The target is a bacterial ABM domain-containing protein.

Target sequence: MSKEIFVVETIKAVPGKKDELKRALTKLVPTSRKSPGCLQYNLLEPIDKNDEFLILMCWRKLDDLRNHETSEYVEKFVKEYDQILYDQVKVTEWYQLEI

Starting nanobody, numbered sequentially like the target: QVQLVESGGGSVQAGGSLRLSCAASGNTLKHYVVGWFRQAPGKEREGVAALRVLRGSTYYADSVKGRFTVSLDNAKNTVYLQMNSLKPEDTALYYCAATTYGFIDDPFDEGRYNYWGQGTQVTVSA

Co-folded model of the target and the binder:
């Protein structure tokens, strides 16, 4: 039985490119939300000064997450914006505990 | 989407050198992180080297640092692993892998790599 996969992704812009990255990520959200198996896709910004954005995701199963990661729309995003991303993109994957 | 094919494996005496190739098709590697992994007989697969292609950032496992070098031939869309001063403990099946995300905290987390080659065997004789 497949378990839902929760994902926490942190994406950082190179200095001076935070607003450009925000606009780029904002455009990615609707397409990601339409991806098969996407149950949640929330783009968050920090309360105070920080150059990072956080994406909280939930995917119906691991294959759906992997299909999103390898999709043409994600690859196009990376091709267009990779030069404004800082070297650190952190992704952690989680199961929700049943309580 | 990218397809990866390793080559350049073989047998060599200790102290020798080999260069492994990871040829990519279907997309340019420019926007990928390419990692080299190896699995010795009876051991878990481990990360060896990684290259964030666009930025030129390189990462090496402590056991190979100073002996192995990862590089790119952009024209051939191929990443190389130059392995010098080889030891019998370097004997393993070597894989290249790629992902569109950069992981600096742990570039050797194989779960983050979406595309994998079939592997090429390296055997180092005492």
């Amino acid at each position: 039985m497949s378990k839902e996969i929760f994902v926490v992704e942190t994406i950082k812009a190179v200095p001076g490119k935070k607003d450009e990255l925000k606009r780029a990520l904002t455009k990615l959200v609707p397409t990601s939300r339409k991806s098969p198996g996407c149950l949640q896709y929330n783009l968050l910004e920090p309360i105070d000064k920080n150059d990072e954005f956080l994406i909280l995701m939930c995917w119906r199963k691991l294959d759906d997450l992997r299909n999103h990661e390898t999709s043409e729309y994600v690859e196009k995003f990376v091709k267009e914006y990779d030069q404004i991303l800082y070297d650190q993109v952190k992704v952690t994957e989680w199961y929700q505990l049943e309580i | 989407q990218v397809q990866l094919v390793e080559s350049g494996g073989g047998s060599v005496q200790a102290g020798g050198s080999l260069r492994l190739s990871c040829a990519a098709s279907g997309n340019t590697l420019k926007h990928y992180v390419v990692g080299w992994f190896r699995q010795a007989p009876g051991k878990e697969r481990e990360g060896v080297a990684a290259l964030r292609v666009l930025r030129g950032s390189t990462y090496y496992a402590d056991s190979v640092k100073g002996r192995f070098t990862v590089s790119l031939d952009n024209a051939k869309n191929t990443v190389y692993l130059q392995m010098n001063s080889l030891k019998p403990e370097d004997t393993a099946l070597y894989y290249c892998a790629a992902t569109t995300y950069g992981f600096i905290d742990d570039p050797f987390d194989e779960g983050r790599y979406n595309y994998w080659g079939q592997g090429t065997q390296v055997t180092v004789s005492a």

Every structure and binding effect here comes from a model's predictions and its assessment of the interface, not from measurement.

What does F103K/I104N do to the starting nanobody, our first reference? Predicted binding is weaker. In the binder's CDR3, Phe103 only grazes target Val89 and Lys90, and Ile104 grazes Gln88. With polar replacements the model cannot place the binder reliably, a result those faint contacts hardly explain.

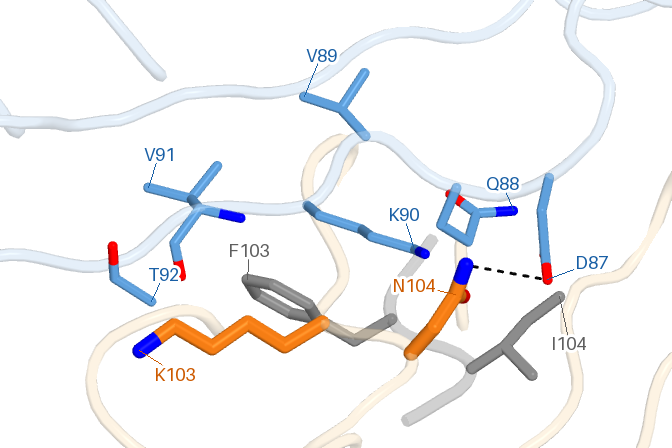
F103K/I104N near target Gln88, Val89 and Lys90, with old side chains gray, new ones orange and target residues blue. Only one of the repeated predictions is pictured each time, with dashes for its possible hydrogen bonds; some don't hold up in repeat predictions, and the text doesn't count them.

How does R52N/R55N/G102L fare? It is predicted to be deleterious. In CDR2, Arg52 forms salt bridges with target Asp82 and Asp87, and Arg55 hydrogen-bonds to the Leu85 backbone. CDR3's Gly102 pairs backbone to backbone with target Val89. The variant has no dependable pose. Losing positive charge beside two aspartates is a plausible cause, but no mutation is isolated.

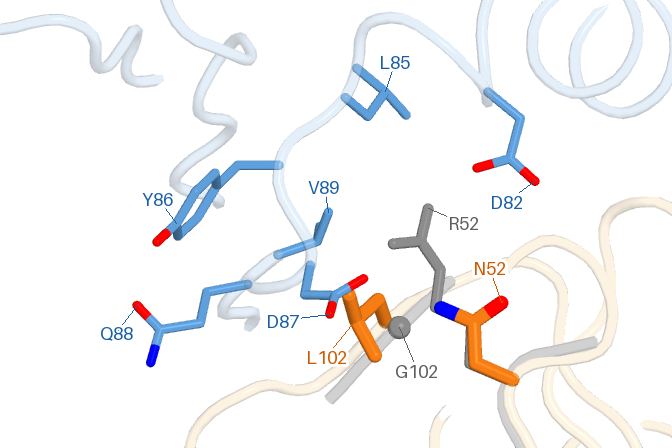
G102L and R52N, overlaid on the reference pose, near target Asp82, Asp87 and Val89.

And Y32H/R55S/G102Y? Predicted binding is reduced. CDR1's Tyr32 hydrogen-bonds to target Glu75, while binder Arg55 and Gly102 hold the backbone of the target's loop. Histidine and serine have less reach, and tyrosine adds bulk, but with the pose uncertain we cannot say which matters.

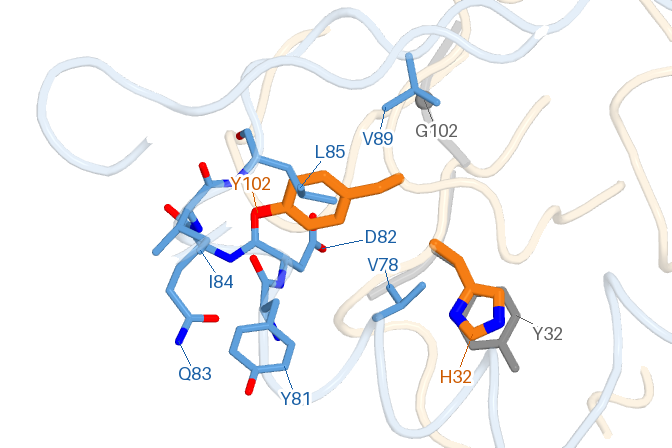
G102Y and Y32H, overlaid on the reference pose, near target Val78, Asp82 and Val89.

What comes of Y101K/I104H/D105W, all in CDR3? The variant is inferior by the score and cannot be placed with confidence. Binder Tyr101 rests against target Glu69 and Val89, whereas Ile104 and Asp105 only skim the target. Trading that ring for a flexible, charged chain may remove useful packing.

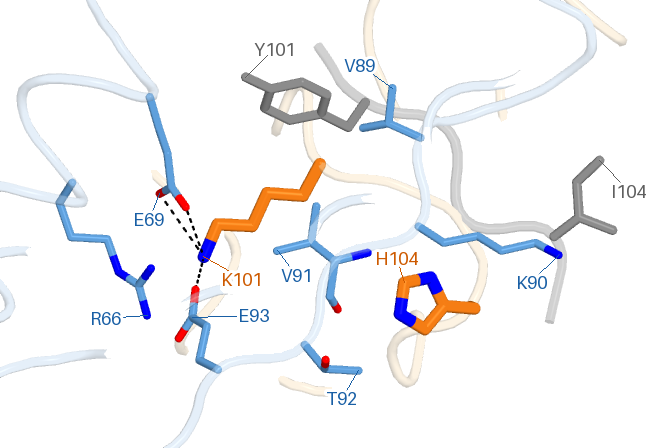
Y101K and I104H near target Glu69, Val89 and Lys90.

What about F103W/G111Y/R112E? Predicted binding is weaker, with no reliable pose. Binder Phe103 and Gly111 make only marginal contact, but CDR3's Arg112 forms salt bridges with target Glu69 and Glu93 and lies against Val91, despite the like charge of nearby Arg66. A glutamate would face two acids, a likely penalty, though the larger rings may contribute.

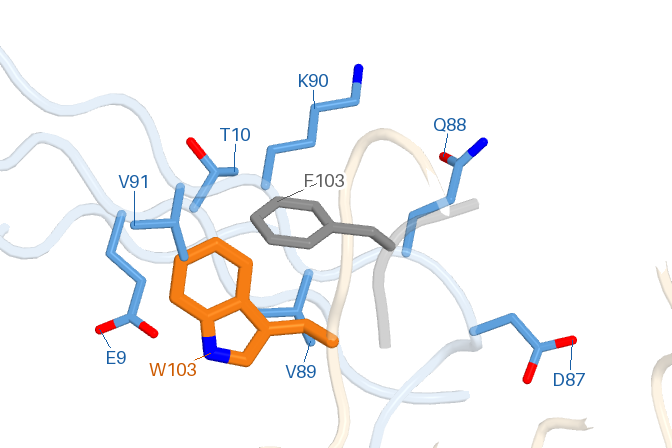
F103W, overlaid on the reference pose, near target Val89 and Lys90.

What does H31Y do alone? Predicted binding is reduced. CDR1's His31 leans on Lys79 in a target helix, and with tyrosine the model no longer settles on a pose. That contact does not tell us why.

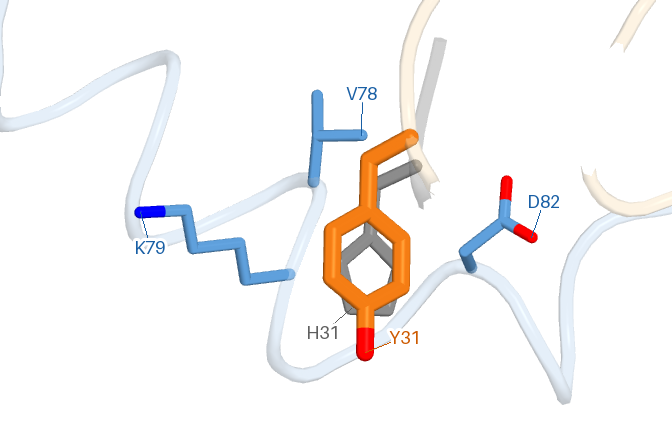
H31Y near target Val78, Lys79 and Asp82.

How does Y101W compare? Predicted binding is improved, and this becomes the reference. Where tyrosine met target Glu69 and Val89, tryptophan lies against Asp82, Leu85 and Val89. Its broader ring probably covers the nonpolar residues of this loop better. Binder Gly111 also gains a backbone hydrogen bond to target Arg66.

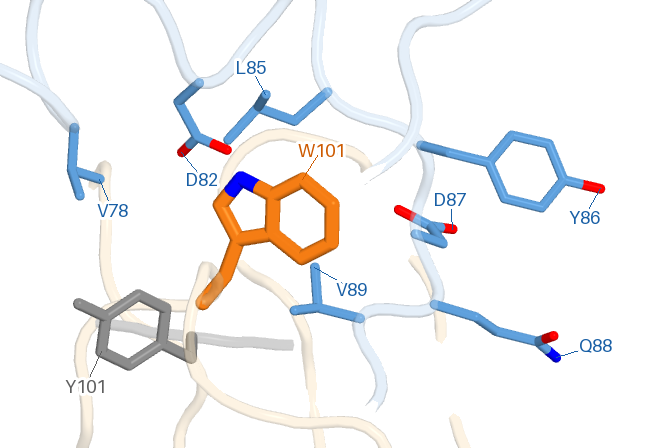
Y101W near target Asp82, Leu85 and Val89.

What follows from V33T/T100L/G111L? Predicted binding is much stronger, and all three mutations are carried forward. In CDR1, Thr33 hydrogen-bonds to target Gln88, where valine had no steady partner. In CDR3, Leu100 extends threonine's contact with target Val78 to Glu75, and the backbones of binder Thr99 and Leu100 both bond to Gln88. Leu111 keeps the backbone bond to target Arg66. More nonpolar cover and new hydrogen bonds could both help, so the credit is shared.

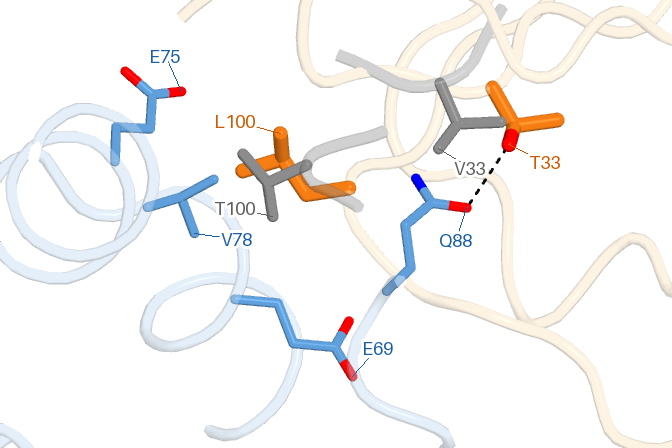
T100L and V33T near target Glu75, Val78 and Gln88.

Where does L54F/L100V/L111F leave us? Predicted binding is much weaker. In CDR2, Phe54 only brushes target Asp82, which leucine pressed against. The shorter Val100 keeps target Val78 but loses Glu75 and the backbone bond to Gln88. Phe111 adds contact with target Leu62, Arg66 and Glu93, so a gain at one position can accompany a large predicted loss overall.

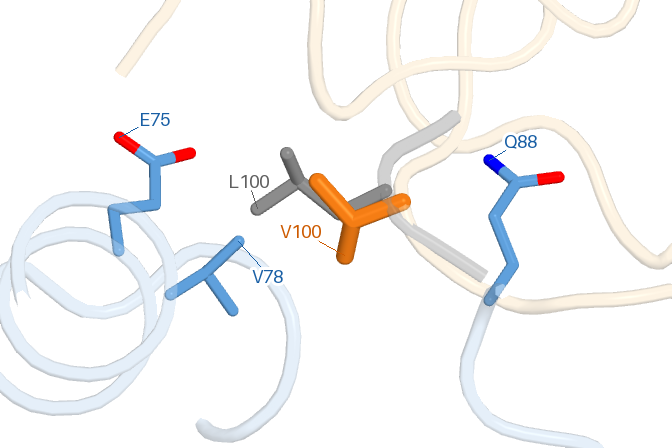
L100V near target Glu75, Val78 and Gln88.

What is the effect of N27S/F103D/R112S? It is predicted to be strongly deleterious. CDR1's Ser27 gains hydrogen bonds to target Glu75 and Lys79, and Asp103 remains peripheral. Ser112, however, loses arginine's salt bridges to target Glu69 and Glu93, and binder Gly102 loses its backbone pairing with Val89. These losses seem to outweigh the gains, which include a salt bridge from binder Asp105 to target Lys90.

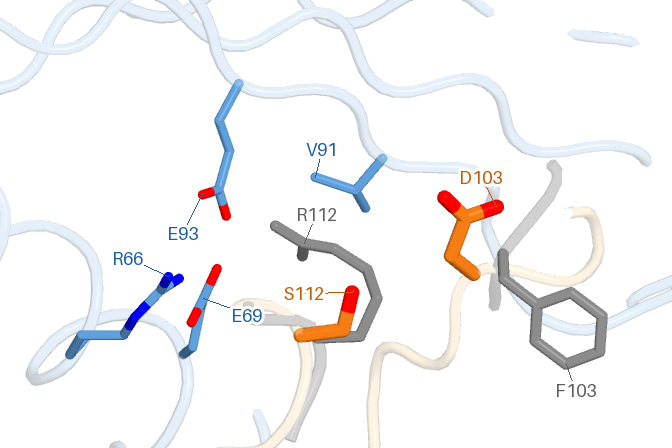
R112S and F103D near target Glu69, Val91 and Glu93.

What happens with L100E by itself? Predicted binding is sharply reduced, and the pose becomes uncertain. Binder Leu100 sits against target Glu75 and Val78. Glutamate would put a negative charge beside both an acid and a nonpolar side chain, so this single change suggests that the site prefers hydrocarbon.

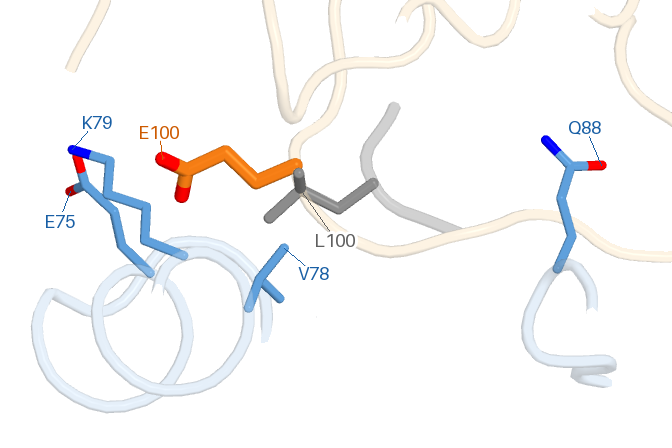
L100E near target Glu75 and Val78.

How about R52W/R112E/N114D? This variant is far inferior by the score, with no trustworthy placement. Binder Arg52 pairs with target Asp87, Arg112 with Glu69 and Glu93, and CDR3's Asn114 hydrogen-bonds to Glu69. Removing two positive charges and adding two negative ones probably sets up repulsion against this acidic surface.

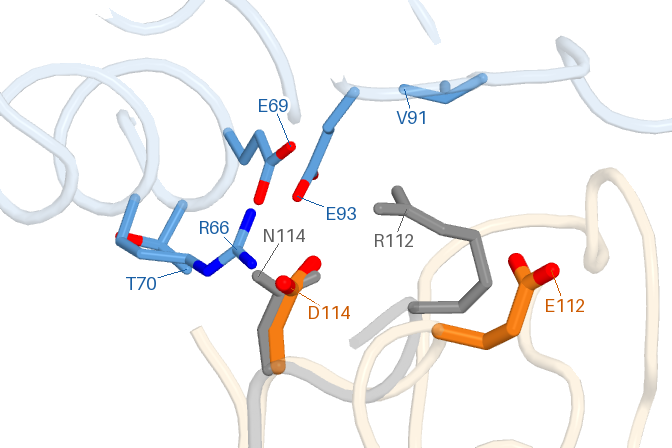
R112E and N114D, overlaid on the reference pose, near target Glu69, Thr70 and Glu93.

What do we get from G102S/Y115L? Predicted binding is much weaker. Binder Gly102 supplies the backbone pairing with target Val89, while Tyr115, at the end of CDR3, rests on Thr70 and hydrogen-bonds to Glu75. Leucine cannot make that side-chain bond, but the model finds no convincing pose, and serine's share is unknown.

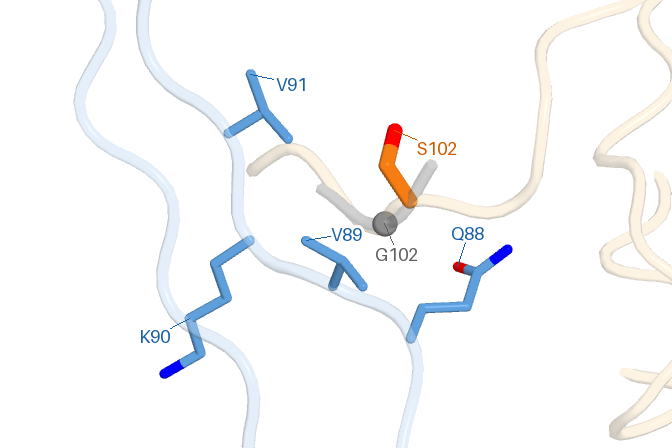
G102S near target Gln88, Val89 and Lys90.

And L54G/G102L? Predicted binding is stronger, giving a new reference with a shifted pose. Gly54 gives up leucine's contact with target Asp82, and Leu102 exchanges the Val89 backbone pairing for nonpolar contact with Val78. Binder Arg55 gains a salt bridge to Asp82, and Tyr32 a hydrogen bond to Glu75. Binder Arg52 trades its Asp87 salt bridge for a bond to that residue's backbone, while Thr33 lets go of Gln88. G102L also appeared in an earlier, unfavorable combination, so its value may depend on the surrounding residues.

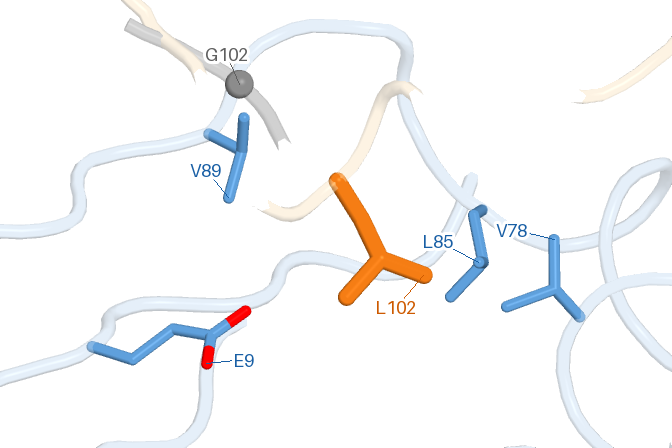
G102L, with the previous binder overlaid on the new pose, near target Val78, Leu85 and Val89.

What does H31Y/G54K/F103N bring? Predicted binding is essentially unchanged, so the reference stays. Tyr31 keeps histidine's contacts with target Val78, Lys79 and Asp82 but loses its hydrogen bond to Asp82. Lys54 forms a salt bridge with Asp82 as binder Arg55 switches to Asp87. Asn103 bonds to the target Glu69 backbone but gives up phenylalanine's contact with Val74. The exchanges appear to cancel, and H31Y, unfavorable alone in the starting design, is tolerated in this company.

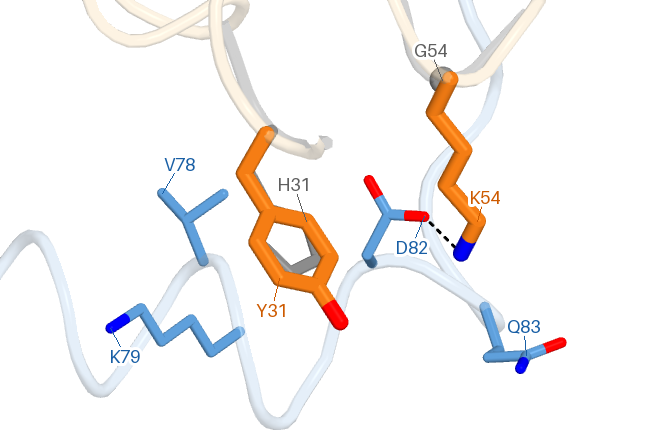
H31Y and G54K near target Val78, Lys79 and Asp82.

How does R55K/D105P/Y115A perform? Predicted binding is greatly reduced. Lys55 retains the hydrogen bonds to the backbone of target Asp82 and Leu85, but not arginine's salt bridge. Pro105 moves the contact from target Lys90 to Val89, and Ala115 loses both Thr70 and Glu75. Binder Gln1, Leu102 and Leu111 also lose contacts, suggesting that the disturbance spreads across the interface.

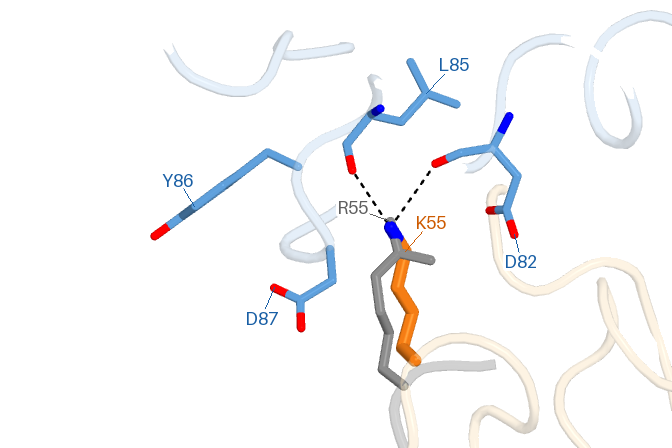
R55K near target Asp82, Leu85 and Asp87.

What of Y32I/L102F/Y115W? It is predicted to be highly deleterious, and the pose shifts. Ile32 has no steady partner, and Trp115 keeps only target Thr70, so both tyrosine bonds to Glu75 vanish, as does the one from binder Gln1. Phe102 spreads across target Val78, Asp82 and Leu85, while neighboring Trp101 loses Leu85 and its hydrogen bond to Asp82. The two rings may compete for space, and Glu75 is deprived of several partners.

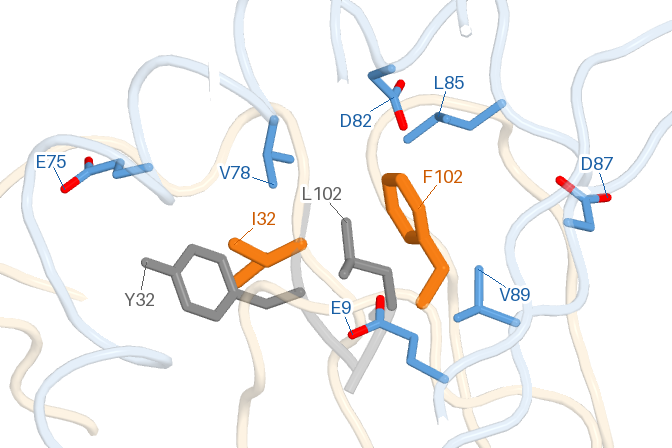
L102F and Y32I near target Glu75, Val78, Asp82 and Leu85.

What does N114A do on its own? Predicted binding is weaker. Binder Asn114 hydrogen-bonds to target Glu69 and nestles against Thr70, whereas alanine just brushes Thr70. The amide seems useful because it can donate a hydrogen bond to the acid without bringing negative charge.

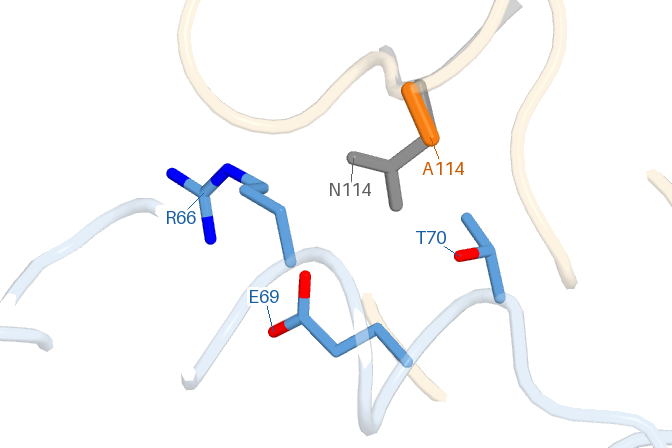
N114A near target Glu69 and Thr70.

And Y115I? Predicted binding is far weaker, and the binder can no longer be positioned reliably. Isoleucine has neither the ring that lies on target Thr70 nor the hydroxyl that reaches Glu75. This isolates binder position 115 and fits the earlier trials with leucine, alanine and tryptophan, none of which offers tyrosine's combination.

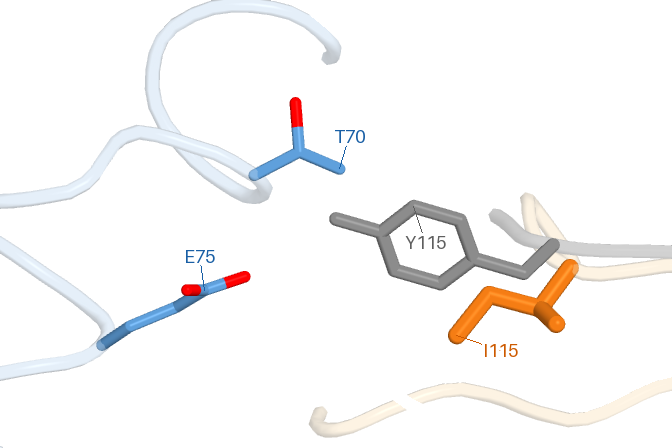
Y115I near target Thr70 and Glu75.

The best design overall is therefore the reference carrying V33T/L54G/T100L/Y101W/G102L/G111L. Its predicted binding is much stronger than that of the start, and its interface is modelled with confidence.

Final sequence: QVQLVESGGGSVQAGGSLRLSCAASGNTLKHYTVGWFRQAPGKEREGVAALRVGRGSTYYADSVKGRFTVSLDNAKNTVYLQMNSLKPEDTALYYCAATLWLFIDDPFDELRYNYWGQGTQVTVSA

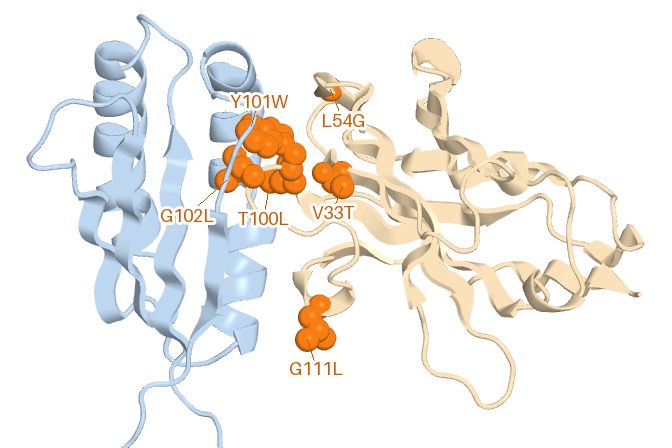
The final complex, with the target pale blue, the binder pale orange and side chains that differ from the start as orange spheres.

So what does this target want from a binder? The predictions favor a nonpolar center in CDR3, with Leu100 and Leu102 against target Val78 and Trp101 across Leu85 and Val89. Around it they favor hydrogen-bond donors and positive charges facing the target's acids. Binder Tyr115 and Tyr32 meet Glu75, Asn114 meets Glu69, Arg112 pairs with Glu93, and Arg52 and Arg55 engage the stretch from Asp82 to Asp87.

Single mutations give the clearest support for Leu100, Trp101, Asn114 and Tyr115, while the case for Leu102, Tyr32 and the arginines rests on combined changes. The predictions argue against acidic side chains at binder positions 100, 112 and 114, against stripping the arginines of their charge, and against replacing Tyr115. They also favor judging a new contact by what it displaces, since several variants gain contacts while their predicted binding falls.